Antibody Fv design against glutaredoxin

The target is glutaredoxin, a small protein of the thioredoxin fold, possibly represented here by one domain. The site runs from a basic patch (Lys19, Arg56, Lys60), across a loop (Asn64 to Tyr68) and a strand (Lys76 to Ile78), to an acidic helix (Asp82, Glu86, Glu89).

Target sequence: MKENISNLVKSNKTFLFMKGNKTKPMCGFSAQVVSALNAINVNFESFNILEDSEMRQQVKEYSNWPTYPQLYHNGKFIGGCDIVMEMQESGDLAETLK

Starting Fv: VH: EVQLQQSGPGLVKPSQTLSLTCAISGDSVKAPGASWNWIRQSPSRGLEWLGRTYYVGEWRNDYAVSVKSRITINPDTSKNQFSLQLNSVTPEDTAVYYCARWERRSTDDDQYKFEAVWGQGTMVTVSS VL: QAVVTQPASVSGSPGQSITISCTGTSSDVIAYRPMSWYQQHPGKAPKLIIYEDSNRPSGISYRFSGSKSGNTASLTISGLQAEDEANYYCSSRYAPHSFGGGTKVTVL

Backbone model:
């Protein structure tokens, strides 16, 4: 399973594990990250963890991060909602996701 | 129940390095969703966040701009603690220093609860 | 630099309500940031009493309420009691992590 998660986040430049999908986020925290990514025109792929309870648990273990959303870039965990919002506010988000 | 116990010298000479340690009980320094913070308080400057460390598959640090050139925060997983080092101190660094555990995951992934557990505080005087 | 400001002091009589304001130094500092409030008695560490603008942690009296309108966050203490005499700080958790200068509450 960790190899599957690793392959998924490494094969997509910017990847988001979230509740819902990009067009219909299903929680406020996921919606905020999607909005931040759209605001800087970042192309990203997403996975709706509500559709797969095993993936939902294993991604938490993979990143050592207990909540969703979880943003990855170039295979590296960037953060959840609060960290992404901090980066957006500081102006670091667009540079981090190049 | 999470508890934080601080230790370190209360007197440091100017130009030396201030070093403090915060021991953690009731949680792991690698705990998911936790961040381990240092904050200081002085009459002239009030409360001032200095920085944090946290583990997300790797250790990360964020430091306040005002101290970024002089500060290091290190976790120690074997002792379950984290430390503060502040280089080249001056009398303006005189303050009560607090460690704090912030940001705890909720039982519901949709709710992000900000929790704060603080250490007892350490008065540090920088005097020549 | 502090990005939020608070009055230096506020006083009230037992049983009254008081409100402490926390205003951003520029527009939108507070409007889009979750705000917290801390209570600090002398010689003690700060204690979180309000997070994310209006939520109370477990164990915090409902006499403490938080609100936000525009670039101003407010802490209201109703039914003022002697033990409420303390310093109160507003805080922004996001960048920059900052605290207001504090408000000394005096119970007359």
């Amino acid at each position: 399973m960790k190899e599957n998660i690793s392959n998924l986040v490494k094969s997509n430049k910017t990847f988001l594990f979230m509740k819902g999908n990009k067009t219909k986020p299903m929680c406020g925290f996921s919606a905020q990250v999607v909005s931040a990514l759209n605001a800087i025109n970042v192309n990203f792929e997403s996975f709706n963890i509500l559709e797969d309870s095993e993936m939902r648990q294993q991604v938490k273990e993979y990143s050592n991060w207990p909540t969703y959303p979880q943003l990855y870039h170039n295979g590296k965990f960037i953060g959840g909602c609060d960290i992404v919002m901090e980066m957006q506010e500081s102006g670091d988000l667009a540079e981090t996701l190049k | 129940e999470v508890q934080l116990q601080q230790s370190g010298p209360g007197l440091v000479k100017p130009s030396q390095t201030l070093s403090l340690t915060c021991a953690i009980s009731g949680d792991s320094v690698k705990a998911p969703g936790a961040s381990w913070n240092w904050i200081r308080q002085s009459p002239s400057r009030g409360l001032e966040w200095l920085g944090r460390t946290y583990y997300v598959g790797e250790w990360r640090n964020d430091y306040a701009v005002s101290v970024k050139s002089r500060i290091t925060i290190n976790p120690d997983t074997s002792k379950n603690q984290f430390s503060l080092q502040l280089n080249s101190v001056t009398p303006e660094d005189t303050a009560v220093y607090y460690c704090a555990r912030w940001e705890r995951r909720s039982t519901d992934d949709d709710q992000y609860k900000f929790e704060a557990v603080w250490g007892q505080g350490t008065m540090v005087t920088v005097s020549s | 630099q502090a990005v939020v400001t608070q009055p230096a002091s506020v006083s009230g009589s037992p049983g009254q309500s008081i409100t402490i304001s926390c205003t951003g130094t520029s527009s939108d500092v507070i409007a889009y940031r979750p705000m917290s409030w801390y209570q600090q008695h002398p010689g003690k560490a700060p204690k979180l009493i309000i997070y994310e603008d209006s939520n109370r942690p477990s164990g915090i009296s409902y006499r403490f309420s938080g609100s936000k309108s525009g670039n101003t966050a407010s802490l209201t203490i109703s039914g003022l009691q002697a033990e409420d005499e303390a310093n109160y700080y507003c805080s922004s958790r996001y960048a920059p992590h900052s605290f207001g200068g504090g408000t000394k509450v005096t119970v007359l």

Every structure and effect reported here comes from computational prediction, not measurement. Numbering is sequential along each chain. Binder residues are labelled VH or VL, and unlabelled residues are the target's. Each step edits the best design so far, called the incumbent.

Step 1. The edits are VH Tyr54Leu/Arg60Tyr and VL Tyr94Phe/Ala95Leu. In CDR-H2, VH Tyr54 rests on Ile83 and VH Arg60 hydrogen-bonds to the backbone of Phe77 and Ile78. In CDR-L3, VL Tyr94 lies against Asp82, Met85 and Glu86, while VL Ala95 grazes the same helix. The variant is predicted to bind far less strongly than the incumbent. No reliable pose emerges; losing the arginine's hydrogen bonds is one possible cause.

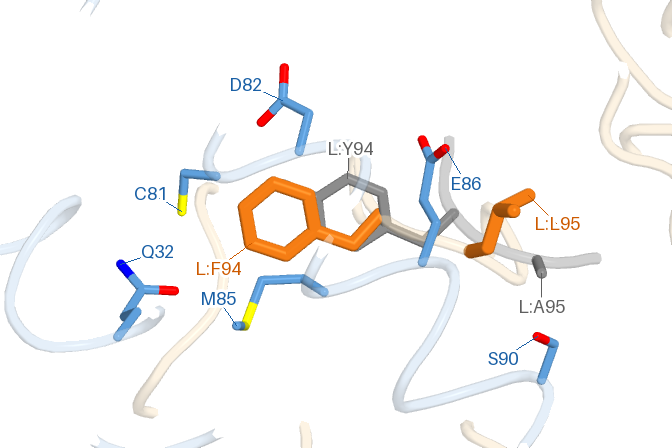
VL Tyr94Phe/Ala95Leu near Asp82, Met85 and Glu86, with old side chains gray, new ones orange and target residues blue. Dashes in these pictures mark polar contacts in a single prediction; the text counts only contacts that most of the models share.

Step 2. VH Pro32Arg/Arg60Val and VL Ala95Tyr revisit two of those positions and replace the CDR-H1 proline that touches Asn64. Predicted target engagement is greatly reduced. The complex has no dependable geometry, so the edits cannot be told apart.

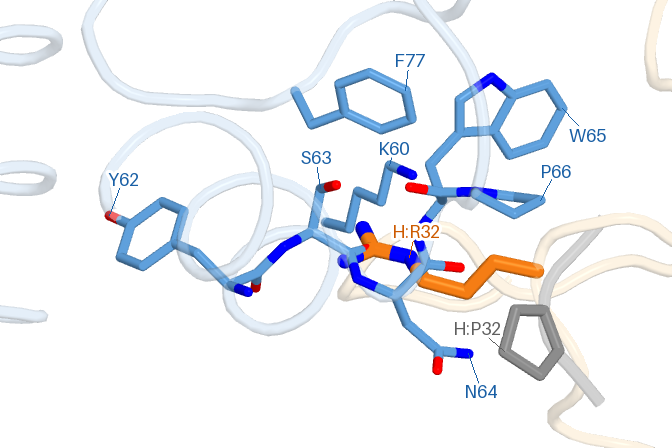
Overlay of VH Pro32Arg near Lys60, Asn64 and Trp65.

Step 3. VH Pro32Ile alone changes the residue against Asn64. Following this edit, the modelled complex shows severely impaired binding. Its pose is uncertain, and a β-branched side chain may distort the loop or fit poorly here.

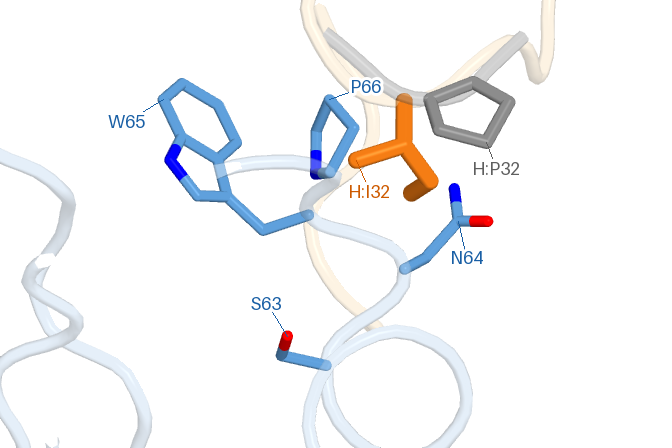
Overlay of VH Pro32Ile near Asn64, Trp65 and Pro66.

Step 4. VH Pro32Ile/Glu103Gln/Asp110Ala adds two CDR-H3 edits to that isoleucine. VH Glu103 has no stable contact, while VH Asp110 pairs with Lys19 and touches Cys27. In terms of predicted binding, this is a major setback. The pose is again unresolved, and the isoleucine alone could account for that.

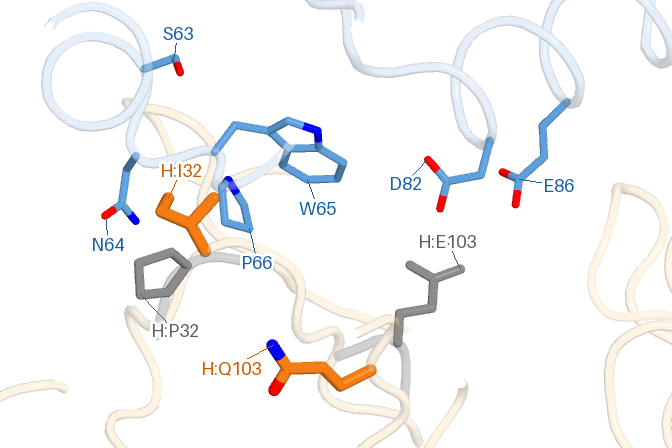
Overlay of VH Pro32Ile/Glu103Gln with Asn64, Trp65, Asp82 and Glu86.

Step 5. The edits are VH Tyr55Phe/Gly57Arg/Asp109Ser and VL Ala95His. VH Tyr55 makes a backbone hydrogen bond with Asn64, which VH Gly57 brushes. VH Asp109 forms salt bridges with Arg56 and Lys60, and VL Ala95 skims the helix. The variant is expected to bind much more weakly than the incumbent. No trustworthy pose results, perhaps partly because the basic patch loses an acidic partner.

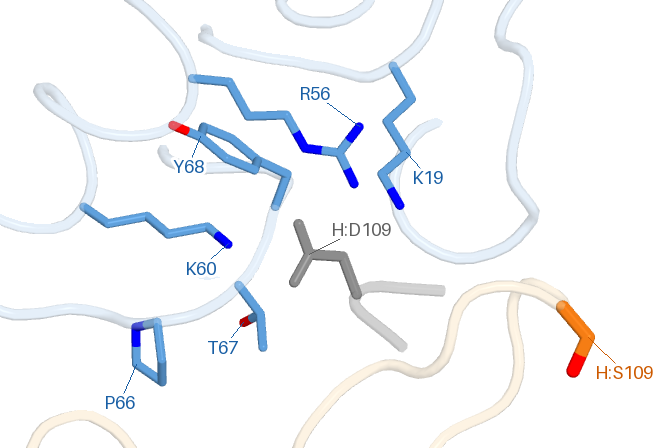
Overlay of VH Asp109Ser near Lys19, Arg56 and Lys60.

Step 6. VH Ser106Glu replaces a CDR-H3 serine that has no lasting target contact. Predicted engagement is greatly improved, and the variant becomes the incumbent. The glutamate forms salt bridges with Lys19, Arg56 and Lys60. Its length probably lets it place a negative charge where these basic side chains converge.

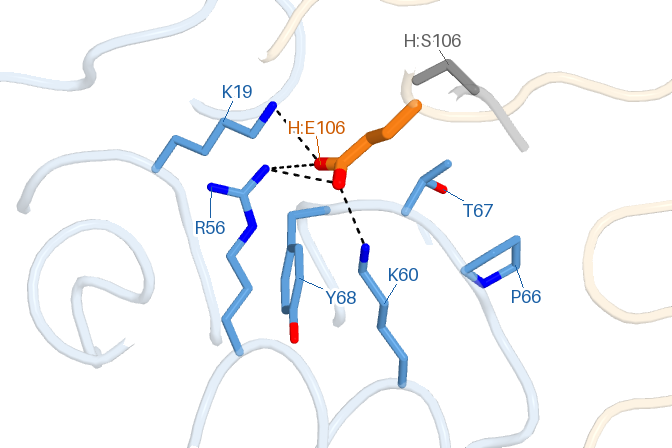
Overlay of VH Ser106Glu with Lys19, Arg56 and Lys60.

Step 7. The edits are VH Gly33Val/Arg52Glu/Tyr112Phe. VH Gly33 skirts the Asn64 loop, and VH Arg52 pairs with Glu86. VH Tyr112 sits against Phe29 and Thr67 and hydrogen-bonds to Lys19 and the Tyr68 backbone. Following these edits, computed binding is badly impaired. There is no credible pose; repulsion from Glu86, the missing hydroxyl and crowding by valine are all plausible causes.

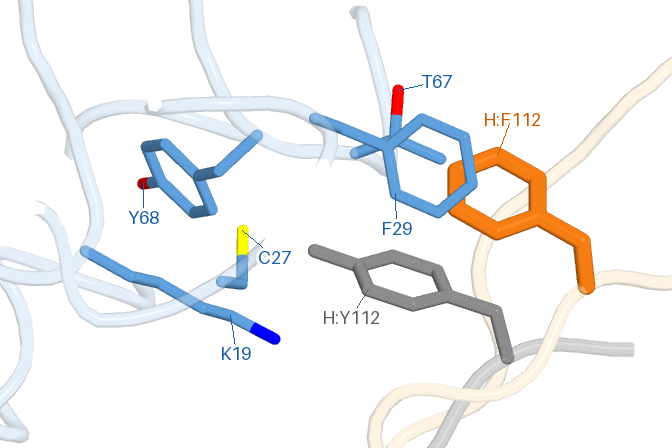
VH Tyr112Phe near Lys19, Phe29, Thr67 and Tyr68.

Step 8. VH Tyr112Lys/Phe114Ile and VL Tyr94Arg alter the same VH tyrosine, a phenylalanine with no steady contact, and the VL tyrosine that now hydrogen-bonds to Asp82. For predicted binding, this is a loss relative to the incumbent. VL Arg94 forms a salt bridge with Asp82, but VH Lys112 holds nothing. Losing the ring against Phe29 may outweigh the new pairing.

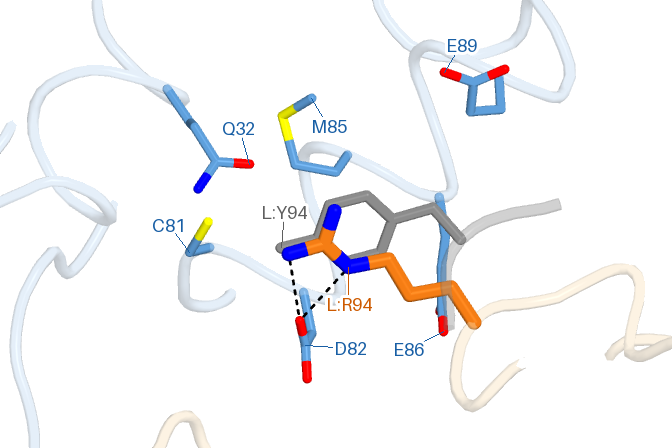
VL Tyr94Arg near Asp82, Met85 and Glu86.

Step 9. The edits are VH Gly57Ser/Arg104Tyr/Arg105Phe. VH Arg104 leans on Phe29 and pairs with Asp82, whereas VH Gly57 and VH Arg105 only graze the Asn64 loop region. The variant is predicted to bind far more weakly than the incumbent. The salt bridge goes, and neither new ring makes more than glancing contact, so the aromatic bulk may be poorly accommodated.

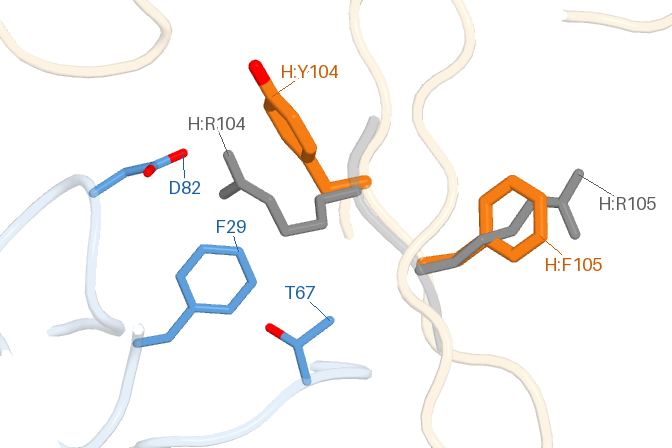
VH Arg104Tyr/Arg105Phe near Phe29, Thr67 and Asp82.

Step 10. VH Tyr54Met/Tyr55Asp/Glu106Trp replaces the tyrosine on Trp65 and Ile83, the tyrosine at Asn64, and the glutamate in the basic patch. Modelled engagement is reduced. VH Met54 keeps only Ile83, VH Asp55 adds a hydrogen bond to Asn64, and VH Trp106 lies against Asp82. Leaving the basic patch without its glutamate is the likeliest cost.

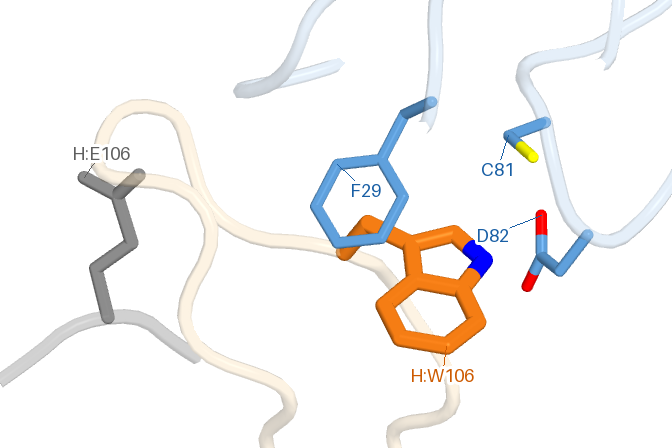
Overlay of VH Glu106Trp with Phe29, Cys81 and Asp82.

Step 11. The edits are VH Tyr54Arg/Arg105Gln and VL Glu52Gly/Arg93Lys. VH Tyr54 contacts Trp65 and Ile83, VH Arg105 brushes Thr67, VL Glu52 touches Phe29, and VL Arg93 pairs with Asp82. Following these edits, predicted binding is impaired. The pose shifts: VH Arg54 reaches Glu86 and VL Lys93 keeps Asp82, but the old contacts with Trp65 and Phe29 disappear. The added salt bridge apparently cannot make up for the lost packing.

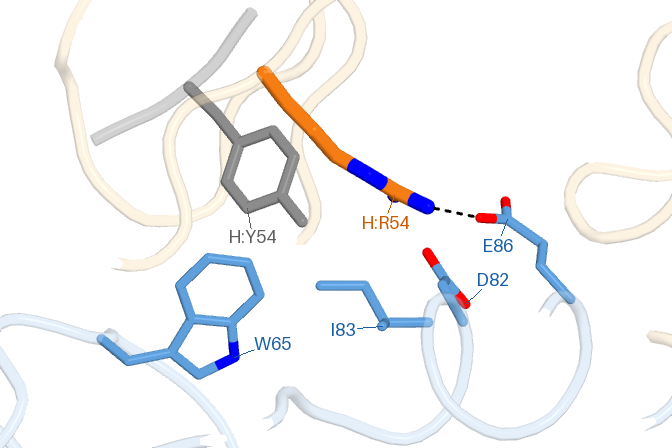
VH Tyr54Arg near Trp65, Ile83 and Glu86.

Step 12. The edits are VH Gln111Gly and VL Tyr32Ser/Tyr94Arg/Pro96Arg. VL Tyr94 lies along Asp82, Met85 and Glu86, VL Tyr32 grazes Glu89, and the other two make no consistent contact. In terms of predicted binding, this is an improvement, and all four edits are carried forward. VL Arg94 pairs with Glu89 and VL Arg96 with Glu86. Complementing the acidic helix probably helps, though neither edit is isolated and VL Arg94 also appears in the weaker variant of step 8.

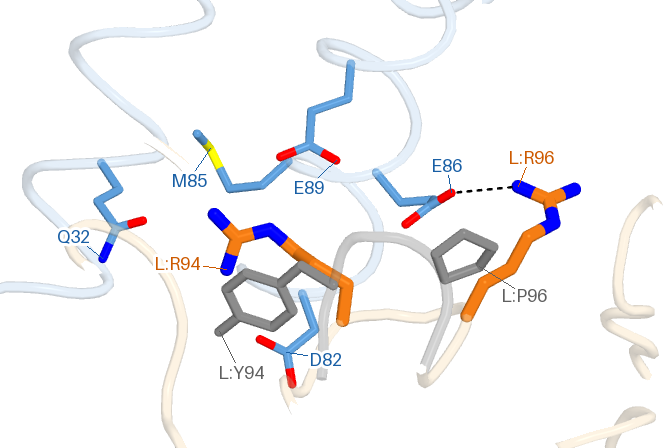
Overlay of VL Tyr94Arg/Pro96Arg with Asp82, Met85, Glu86 and Glu89.

Step 13. VH Tyr55Asp/Gly57Ser/Arg104Asn and VL Arg94Tyr change two residues beside Asn64 and the arginines paired with Asp82 and Glu89, respectively. The variant is expected to bind about as strongly as the incumbent, which stays. Both salt bridges go, but VH Asp55, VH Ser57 and VL Tyr94 add hydrogen bonds to Asn64, the Tyr62 backbone and Gln32. These may offset the losses, and neither arginine looks indispensable.

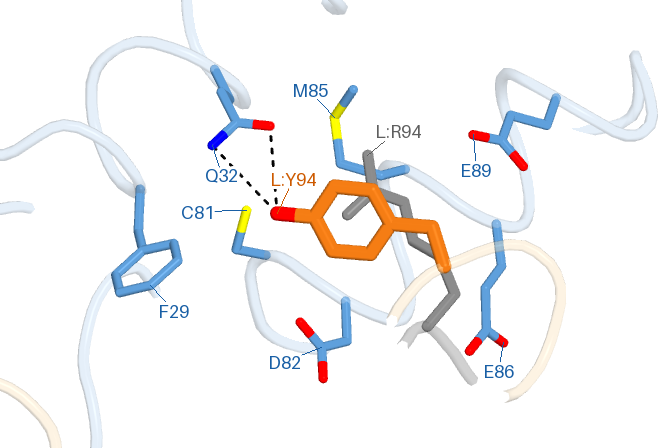
VL Arg94Tyr near Gln32, Asp82, Met85 and Glu89.

Step 14. The edits are VH Pro32Leu/Trp102Ile/Arg105Thr. VH Pro32 touches Asn64, VH Trp102 has no stable contact, and VH Arg105 skims Thr67. Predicted engagement is improved, making this the incumbent. VH Leu32 nestles against Lys60, Asn64, Trp65 and Pro66, while the other edits add no contacts of their own. Leucine branches farther from the backbone than the isoleucine of step 3 and may fit better, although the surrounding design also differs.

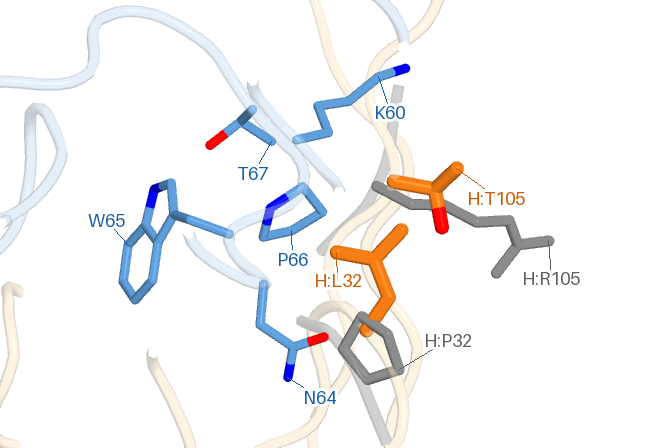
VH Pro32Leu/Arg105Thr near Lys60, Asn64, Trp65, Pro66 and Thr67.

Step 15. VH Thr105Ala and VL Glu52Asp/Ala95Lys alter light contacts with Thr67 and Phe29, plus the alanine now tucked against Ile83 and Glu86. Following these edits, modelled binding is sharply impaired. VL Lys95 only brushes Glu89, and the binder shifts, losing contacts with Asn64, Trp65 and Pro66. The alanine's space may be too tight for lysine, despite the suitable charge.

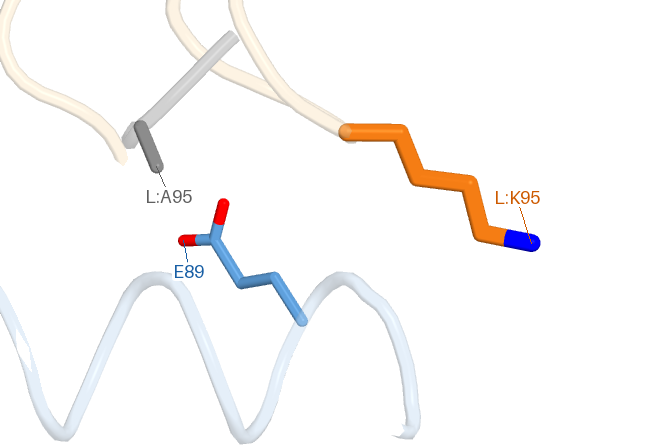
Overlay of VL Ala95Lys with Glu89.

Step 16. The edits are VH Tyr54Ser/Glu106Asp/Gly111Thr and VL Ser32Gly. VH Tyr54 rests on Trp65, VH Glu106 occupies the basic patch, VH Gly111 has no steady contact, and VL Ser32 grazes Glu89. For predicted binding, this is a large loss. No convincing pose forms. Aspartate may be too short for the patch, but the missing tyrosine ring could matter as much.

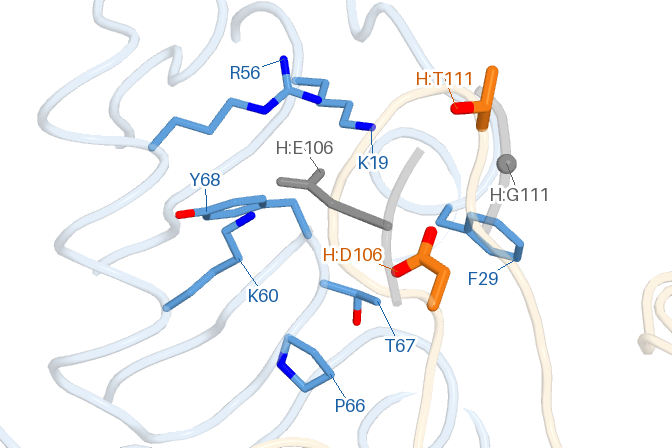
Overlay of VH Glu106Asp/Gly111Thr with Lys19, Arg56 and Lys60.

Step 17. VH Leu32Pro/Gly33Phe/Tyr112Lys/Glu115Asp changes the leucine and glycine at the Asn64 loop, the tyrosine on Phe29 and Thr67, and a glutamate without lasting contact. The variant is predicted to bind much less strongly than the incumbent. VH Phe33 reaches Trp65 and Pro66, and VH Lys112 loses Phe29. The pose moves and backbone hydrogen bonds to Asn64 break, suggesting that the new ring displaces the binder.

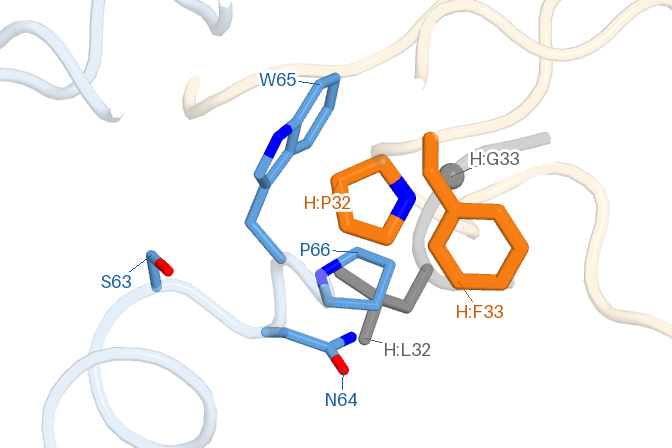
Overlay of VH Leu32Pro/Gly33Phe with Asn64, Trp65 and Pro66.

Step 18. The edits are VH Ala31Val/Arg60Ile/Asp110Tyr and VL Ser32Asn. VH Arg60 holds the backbone of Phe77 and Ile78, and VH Asp110 touches Cys27. The alanine and serine skim Asn64 and Glu89, respectively. Computed engagement is reduced. VH Tyr110 finds Met26 and Leu50, but VH Ile60 lets go of the strand, probably because its side chain cannot donate hydrogen bonds.

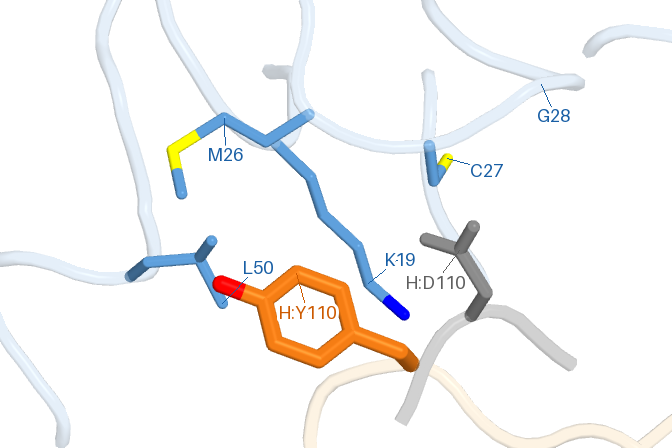
VH Asp110Tyr near Met26, Cys27 and Leu50.

The best design is that of step 14, with far better predicted binding than the start and a confidently modelled interface. It carries VH Pro32Leu/Trp102Ile/Arg105Thr/Ser106Glu/Gln111Gly and VL Tyr32Ser/Tyr94Arg/Pro96Arg.

Final Fv: VH: EVQLQQSGPGLVKPSQTLSLTCAISGDSVKALGASWNWIRQSPSRGLEWLGRTYYVGEWRNDYAVSVKSRITINPDTSKNQFSLQLNSVTPEDTAVYYCARIERTETDDDGYKFEAVWGQGTMVTVSS VL: QAVVTQPASVSGSPGQSITISCTGTSSDVIASRPMSWYQQHPGKAPKLIIYEDSNRPSGISYRFSGSKSGNTASLTISGLQAEDEANYYCSSRRARHSFGGGTKVTVL

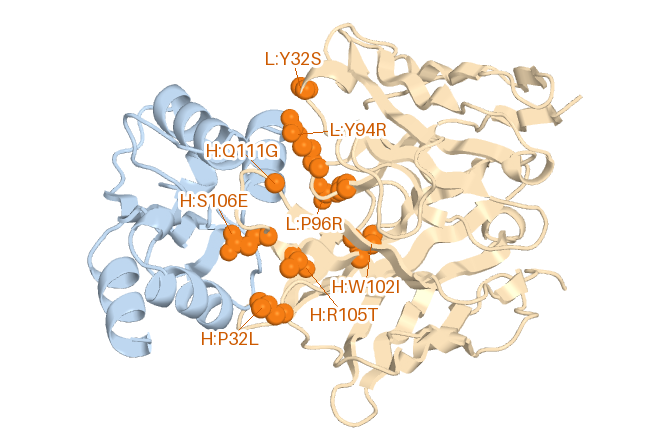
The final complex, with the target pale blue, the binder pale orange and side chains that differ from the start as orange spheres.

The predictions most clearly favor glutamate at VH 106, facing Lys19, Arg56 and Lys60. With less isolated evidence, they favor leucine at VH 32 against the Asn64 loop and arginine at VL 96 against Glu86, while VL 94 appears to accept arginine or tyrosine. They also support keeping tyrosine at VH 54 on Trp65, tyrosine at VH 112 on Phe29 and Thr67, and arginine at VH 60 for the strand backbone. Isoleucine at VH 32 is disfavored in the starting design. Larger side chains at VH 33 and VL 95, and shortening or neutralizing VH 106, also look best avoided, though these are tested only alongside other edits.